Interviewer: The target is the plasmid maintenance system killer protein: MEIFAETKRMNKIIQSHRSMLKAFGKITANKLELRITEFRAASTLSEISHLPPQRLHKLAGDYNNYFAVNLTGNVRLVFRGLDANQEPTVTKKEVVAILIKEVIDYHGN

The starting nanobody, numbered sequentially like the target, is: QVQLVETGGGLVQPGGSLRLSCTASGFDIDDYAMHWVRQAPGKGLEWLSSIYGYGNIRSYADSVKGRFTISRDNAKNTLYLQMNSLQPDDTAVYFCARGSGGGGIRSFDYWGQGTQVTVSS

All structures and binding outcomes here are computed, not measured.

What does Arg58→Lys do in the binder's CDR2?

Designer: Arg58 has no contacts to assign, because the starting design cannot be placed reliably on the target. Predicted affinity is about the same with lysine. The placement stays uncertain, and the starting design remains the template.

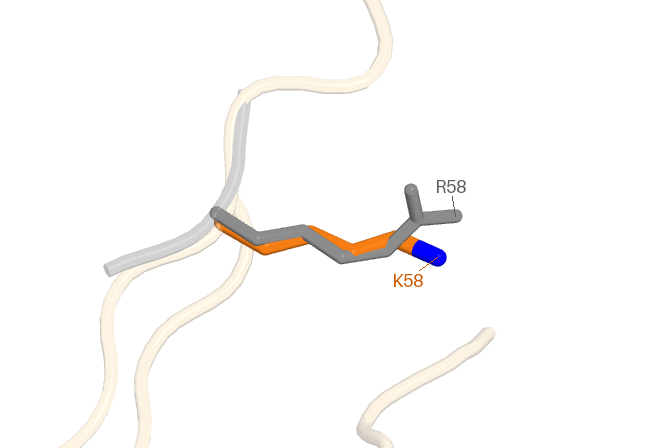
Arg58→Lys, with the old side chain gray and the new one orange; target residues, blue in close-ups, are too distant to appear here. Throughout, dashed lines are the polar contacts of just the one model drawn; only those that persist from model to model count as bonds in the text.

Interviewer: And Ser100→Gly, in CDR3?

Designer: Ser100 likewise has no known partner. The calculation has no real preference between the two, and still finds no dependable pose, so serine stays.

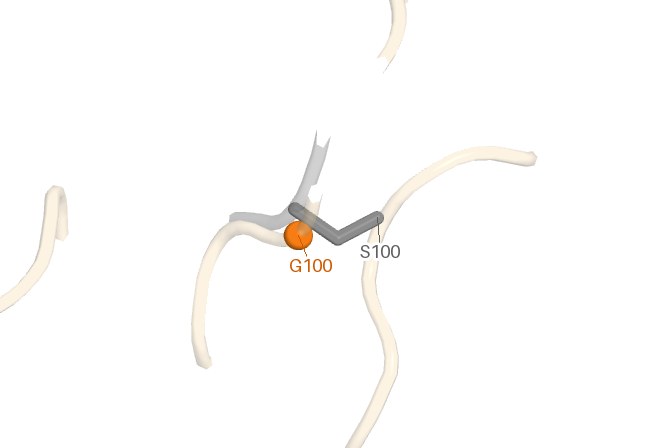
Ser100→Gly, with no target residue near enough to draw.

Interviewer: What about Ile29→Val + Ala33→Ser + Gly101→Ser?

Designer: These positions, two in CDR1 and one in CDR3, also begin without defined contacts. The candidate is favored by the calculation and becomes the template. A credible pose emerges: Ser101 hydrogen-bonds to target Glu102, Ser33 grazes target Glu6, and Val29 makes no lasting contact. A hydroxyl suits a carboxylate partner, so Ser101 may help, though no substitution is isolated.

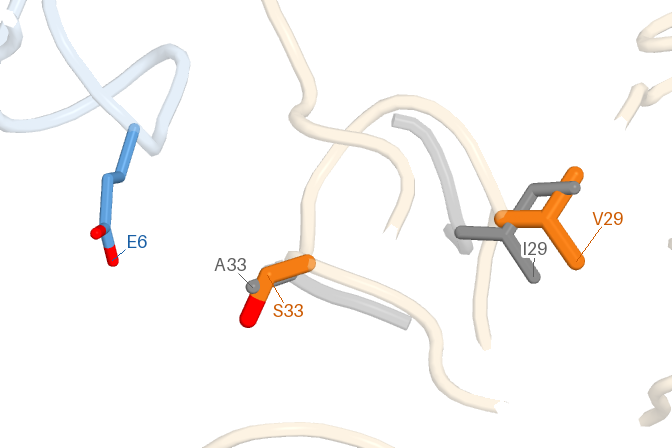
Ala33→Ser and Ile29→Val, with target Glu6.

Interviewer: How does Tyr54→Pro fare in CDR2?

Designer: Tyr54 rests against Asn11, in a target helix. With proline, predicted affinity rises sharply, and this becomes the template. Pro54 keeps that contact, while binder Gly53 gains a backbone-to-backbone hydrogen bond with target Thr7 and binder Ile57 settles against target Gln86. Proline's ring restricts the backbone, so it probably holds the loop in a shape that lets its neighbors engage.

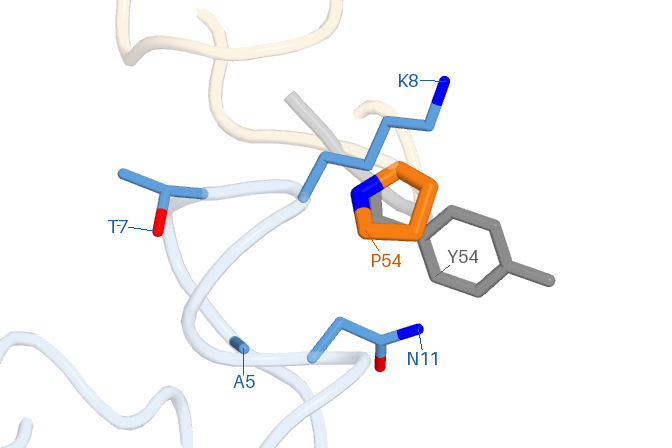
Tyr54→Pro, with target Ala5, Thr7, Lys8 and Asn11.

Interviewer: What happens with Tyr52→Gly + Ile57→Leu + Gly102→Ile?

Designer: Tyr52 lies against target Glu6 and Leu99, and Ile57 against target Phe4, Leu82, Gln86 and Leu99. The Gly102 backbone hydrogen-bonds to target Lys101 and Glu102. This candidate is far inferior by the score and is dropped. No reliable pose remains. Removing the ring and rebranching the side chain at 57 may spoil the fit to a largely hydrophobic patch, while Ile102 may crowd a close backbone approach.

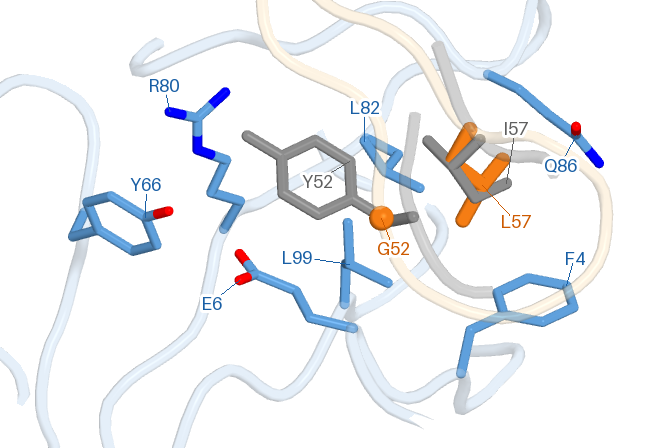
Ile57→Leu and Tyr52→Gly, with target residues including Phe4, Glu6, Leu82, Gln86 and Leu99.

Interviewer: And Asp30→Glu + Gly104→Tyr?

Designer: Asp30, in CDR1, brushes target Lys8, and Gly104, in CDR3, shares a backbone hydrogen bond with target Asp62. The pair is predicted to weaken binding greatly, so the template stands. The pose becomes uncertain. Tyrosine may not accommodate the loop shape that glycine allows, though this candidate alone cannot separate the substitutions.

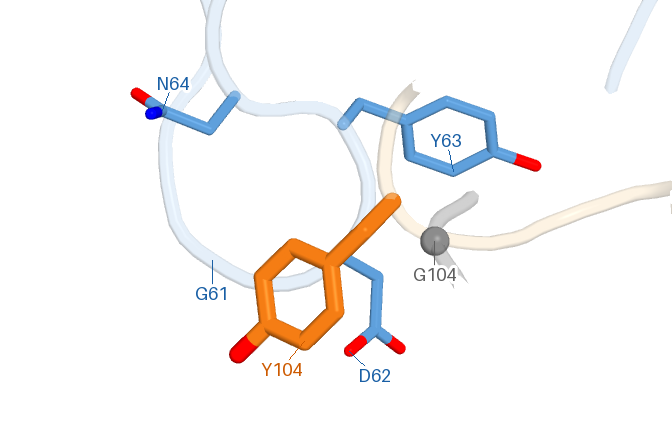
Gly104→Tyr, with target Gly61, Asp62, Tyr63 and Asn64.

Interviewer: What comes of Gly53→His + Pro54→Lys + Ser101→Tyr?

Designer: Gly53 pairs with the target backbone at Glu6 and Thr7, Pro54 meets target Asn11, and Ser101 bonds to target Glu102. Predicted affinity falls steeply, and nothing is kept. The binder has no trustworthy placement, plausibly because three compact contact residues become bulky at once.

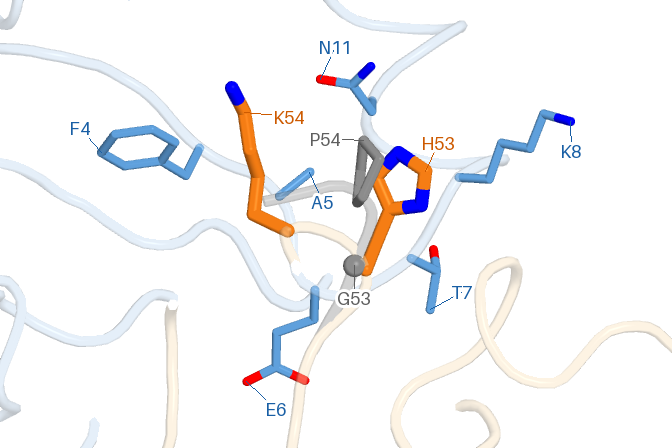
Gly53→His and Pro54→Lys, with target Phe4 through Lys8 and Asn11.

Interviewer: How about Tyr52→Arg + Gly53→Glu + Ser101→Asp?

Designer: The originals supply packing against target Glu6 and Leu99, the CDR2 backbone pairing, and the bond to target Glu102. The calculation strongly disfavors their replacements, and the template holds. Without a dependable pose I can only infer why: the new carboxylates may be repelled by target Glu6 and Glu102, and arginine is a poor substitute for an aromatic ring beside leucine.

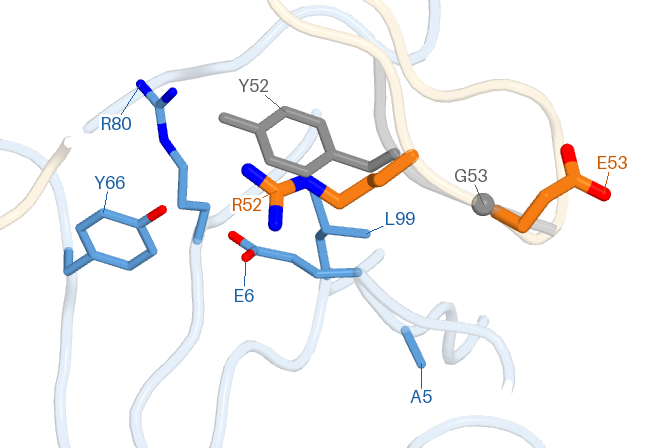
Tyr52→Arg and Gly53→Glu laid onto the template's pose, with target Ala5, Glu6, Tyr66, Arg80 and Leu99.

Interviewer: What does Pro54→Ser + Ser100→Gly give?

Designer: Pro54 sits against target Asn11, while Ser100 only skims target Lys101. The candidate is inferior by the score and is set aside. Gly100 keeps its light touch, but Ser54 has no steady contact and binder Gly53 loses its bond to target Thr7. This fits the idea that proline organizes CDR2, so small size alone may not suffice.

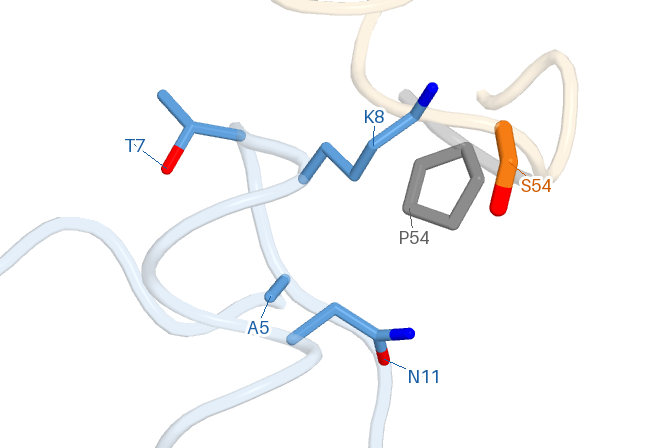
Pro54→Ser, with target Ala5, Thr7, Lys8 and Asn11.

Interviewer: And Tyr52→Phe + Pro54→Phe?

Designer: Tyr52 covers target Glu6 and Leu99, and Pro54 contacts target Asn11. Binding is predicted to weaken severely, so neither substitution carries forward. The pose is unresolved. Exchanging proline for a large ring may disturb the loop, but the missing tyrosine hydroxyl could also matter.

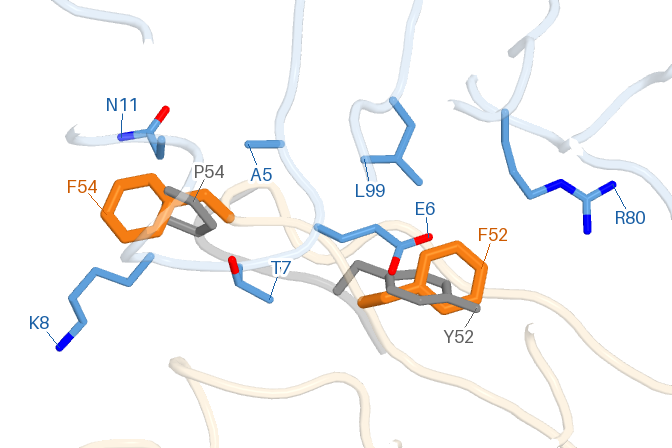
Pro54→Phe and Tyr52→Phe, with target residues including Glu6, Asn11, Arg80 and Leu99.

Interviewer: What about Gly53→Leu + Ser59→Tyr, both in CDR2?

Designer: Gly53 bonds to the backbone of target Glu6 and Thr7, and Ser59 just reaches target Arg80 and Pro88. Predicted affinity falls a long way, leaving the template unchanged. Leu53 now leans on target Lys8 and Asn11, and Tyr59 on target Arg80, Leu82 and Pro88. However, the backbone pairing disappears, binder Pro54 leaves target Asn11, and binder Ile57 leaves target Gln86. The added packing seems to come at the cost of displacing the loop.

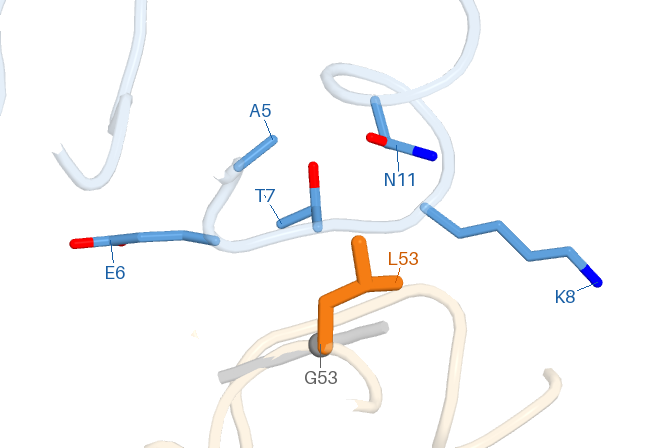
Gly53→Leu, with target Ala5 through Lys8 and Asn11.

Interviewer: How does Asp31→Glu + Gly53→Asn + Gly103→Trp compare?

Designer: Asp31 forms a salt bridge with target Lys8, Gly53 makes its backbone bonds, and Gly103 lightly contacts target Asp62, Tyr63 and Lys101. The combination is heavily disfavored by the calculation and is discarded. No clear pose survives. Replacing glycines in two loops may prevent their close approach, and the longer acid may shift the salt bridge.

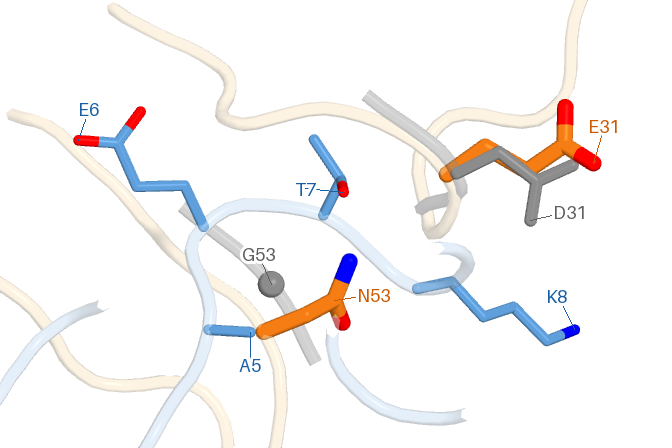
Gly53→Asn and Asp31→Glu, with target Ala5 through Lys8.

Interviewer: And Asp30→Glu + Arg58→Lys?

Designer: Asp30 grazes target Lys8, and Arg58 grazes target Pro88. Predicted affinity hardly moves, so the template stays. Glu30 reaches Lys8 for a salt bridge, and Lys58 brushes target Gln86 and Pro88. The bridge may gain little because water competes for surface charges. Tolerance of Glu30 here also points toward Gly104→Tyr as the trouble in their earlier pairing.

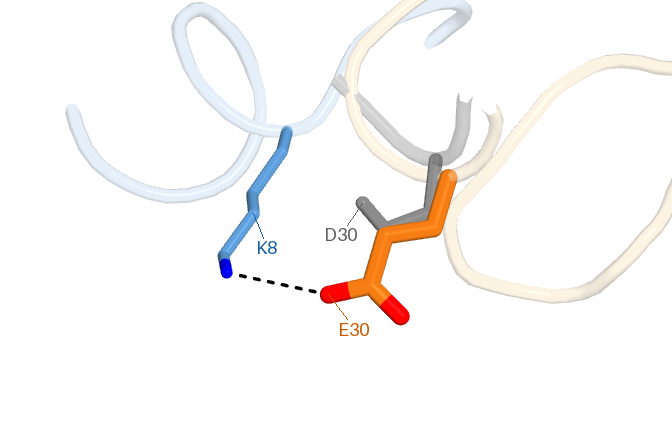
Asp30→Glu, with target Lys8.

Interviewer: What of Asp30→Glu + Ser33→Ala?

Designer: Both originals make marginal contacts, Asp30 with target Lys8 and Ser33 with target Glu6 and Thr7. The candidate is about level by the score and is not adopted. Its new residues make the same faint contacts, suggesting that the Ser33 hydroxyl contributes little.

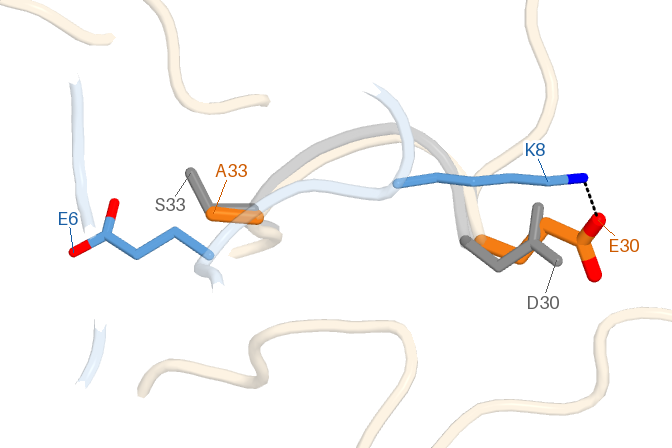
Ser33→Ala and Asp30→Glu, with target Glu6 and Lys8.

Interviewer: What happens with Gly55→Ala + Ile105→Leu?

Designer: Neither Gly55 in CDR2 nor Ile105 in CDR3 touches the target consistently. The pair is predicted to strengthen binding and becomes the template. Ala55 sets its methyl against target Phe4, while Leu105 still has no steady partner. Binder Asp31 gains a backbone hydrogen bond with target Lys8, and binder Ser100 one with target Lys101, although binder Gly53 loses its bond to target Thr7. Covering more of the hydrophobic ring is a plausible benefit, but Leu105 could help indirectly by shaping CDR3.

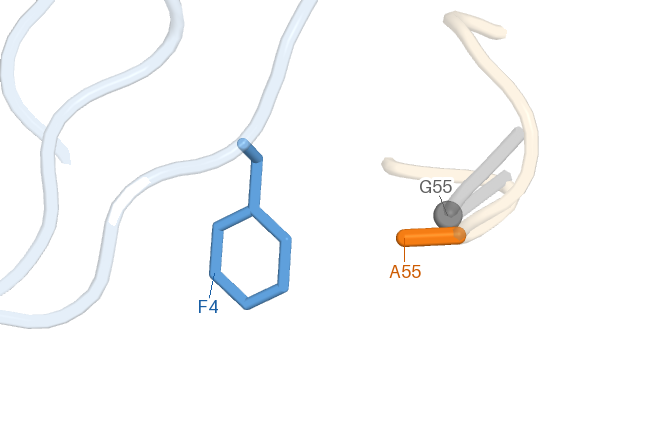
Gly55→Ala, with target Phe4.

Interviewer: How about Pro54→Phe + Asn56→Ser + Gly104→Asn?

Designer: Pro54 now rests on target Lys8 and Asn11, Asn56 has no regular contact, and Gly104 bonds to the backbone of target Asp62. This candidate is far inferior by the score and is not kept.

Phe54 bonds to the backbone of target Glu6 and lies along Thr7, Lys8 and Asn11. Binder Ser33 gains a bond to Glu6, and binder Tyr52 trades its packing there for packing and a hydrogen bond with target Arg80. Ser56 stays unengaged, Asn104 merely skims target Gly61 and Asp62, and binder Asp31 loses both links to Lys8. The new contacts apparently cannot repay those lost in CDR1 and CDR3.

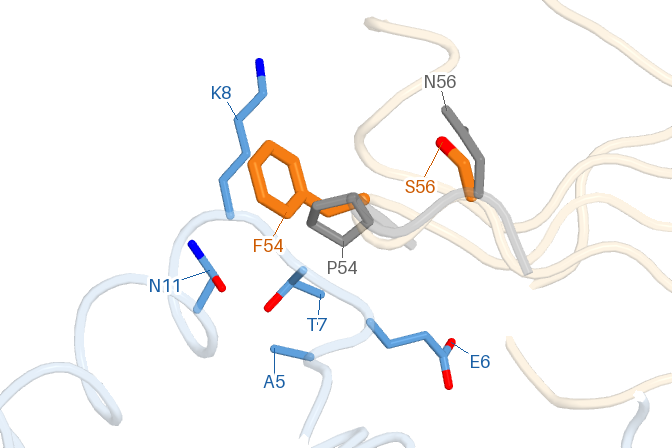
Pro54→Phe and Asn56→Ser, with the old binder laid onto the new pose beside target Ala5 through Lys8 and Asn11.

Interviewer: And Gly53→His + Ser101→Lys + Gly103→Met?

Designer: Gly53 pairs with the backbone of target Glu6, Ser101 bonds to target Glu102, and Gly103 brushes target Asp62 and Tyr63. Predicted affinity falls, and the template remains.

His53 keeps the backbone bond and lies against target Thr7, Lys8 and Asn11, while binder Pro54 shifts from the latter two to target Phe4. Binder Asp30 loses the salt bridge it makes with Lys8 in this template. Met103 nestles among target Asp62, Tyr63, Tyr66 and Lys101, but the binder's new Lys101 scarcely meets Glu102 despite their opposite charges. Histidine may take proline's place, and the lost serine bond may add to the cost.

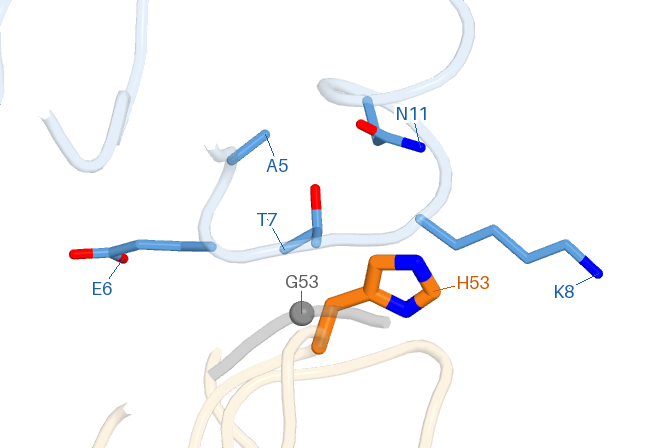
Gly53→His, with target Ala5 through Lys8 and Asn11.

Interviewer: What does Ser100→Gly do on this template?

Designer: Ser100 has a backbone hydrogen bond to target Lys101. The calculation rates the candidate about equal, so serine stays. Gly100 makes only glancing contact with that lysine, suggesting the bond is dispensable. This also makes Pro54→Ser the likelier cause of the loss when those two appear together.

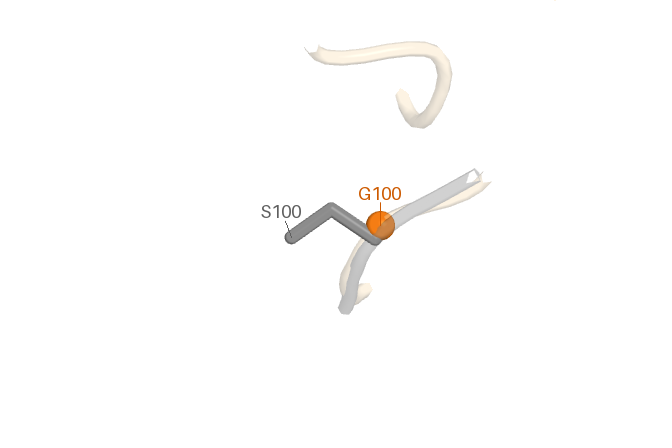
Ser100→Gly, with no target residue close enough to show.

Interviewer: Which design comes out best overall?

Designer: It carries Ile29→Val + Ala33→Ser + Tyr54→Pro + Gly55→Ala + Gly101→Ser + Ile105→Leu. It is far superior to the start by the score, and its interface is modelled with confidence.

Its sequence is: QVQLVETGGGLVQPGGSLRLSCTASGFDVDDYSMHWVRQAPGKGLEWLSSIYGPANIRSYADSVKGRFTISRDNAKNTLYLQMNSLQPDDTAVYFCARGSSGGGLRSFDYWGQGTQVTVSS

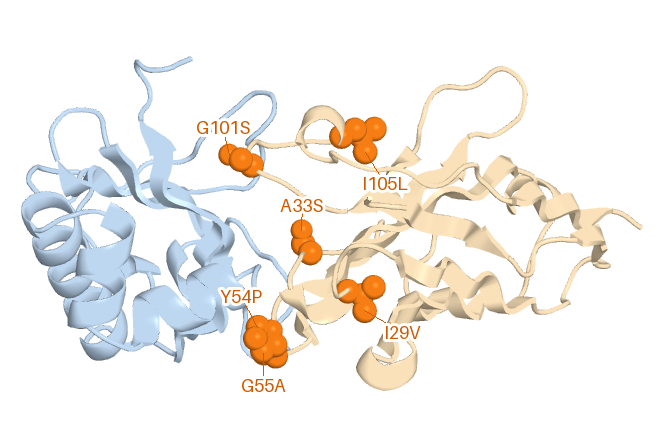
The final complex, with the target pale blue, the binder pale orange and side chains that differ from the start as orange spheres.

Interviewer: What does this target want from a binder?

Designer: The predictions favor a closely fitting CDR2, with glycine at 53 to pair with the backbone of target Glu6 and proline at 54 against the target helix. Pro54 is the only improvement isolated by a single substitution. Around them, aromatic Tyr52, small Ala55 and branched Ile57 together cover target Phe4, Leu82 and Leu99.

Polar contacts complete the modelled interface. Binder Asp30 and Asp31 offer negative charge to target Lys8, and framework Lys65 forms a salt bridge with target Glu87, though no candidate tests it. In CDR3, the predictions favor a small hydroxyl at 101 for target Glu102, and glycines at 102 and 104 for backbone bonds to target Lys101, Glu102 and Asp62.

Binder positions 30, 33, 58 and 100 appear to tolerate the modest substitutions tried. The calculation disfavors every candidate that replaces Tyr52, Pro54 or Ser101, or enlarges Gly53 or the glycines at 102 to 104, although those substitutions all come in combinations. Above all, the predictions argue against bulk that adds contacts while moving the loops off the ones they already make.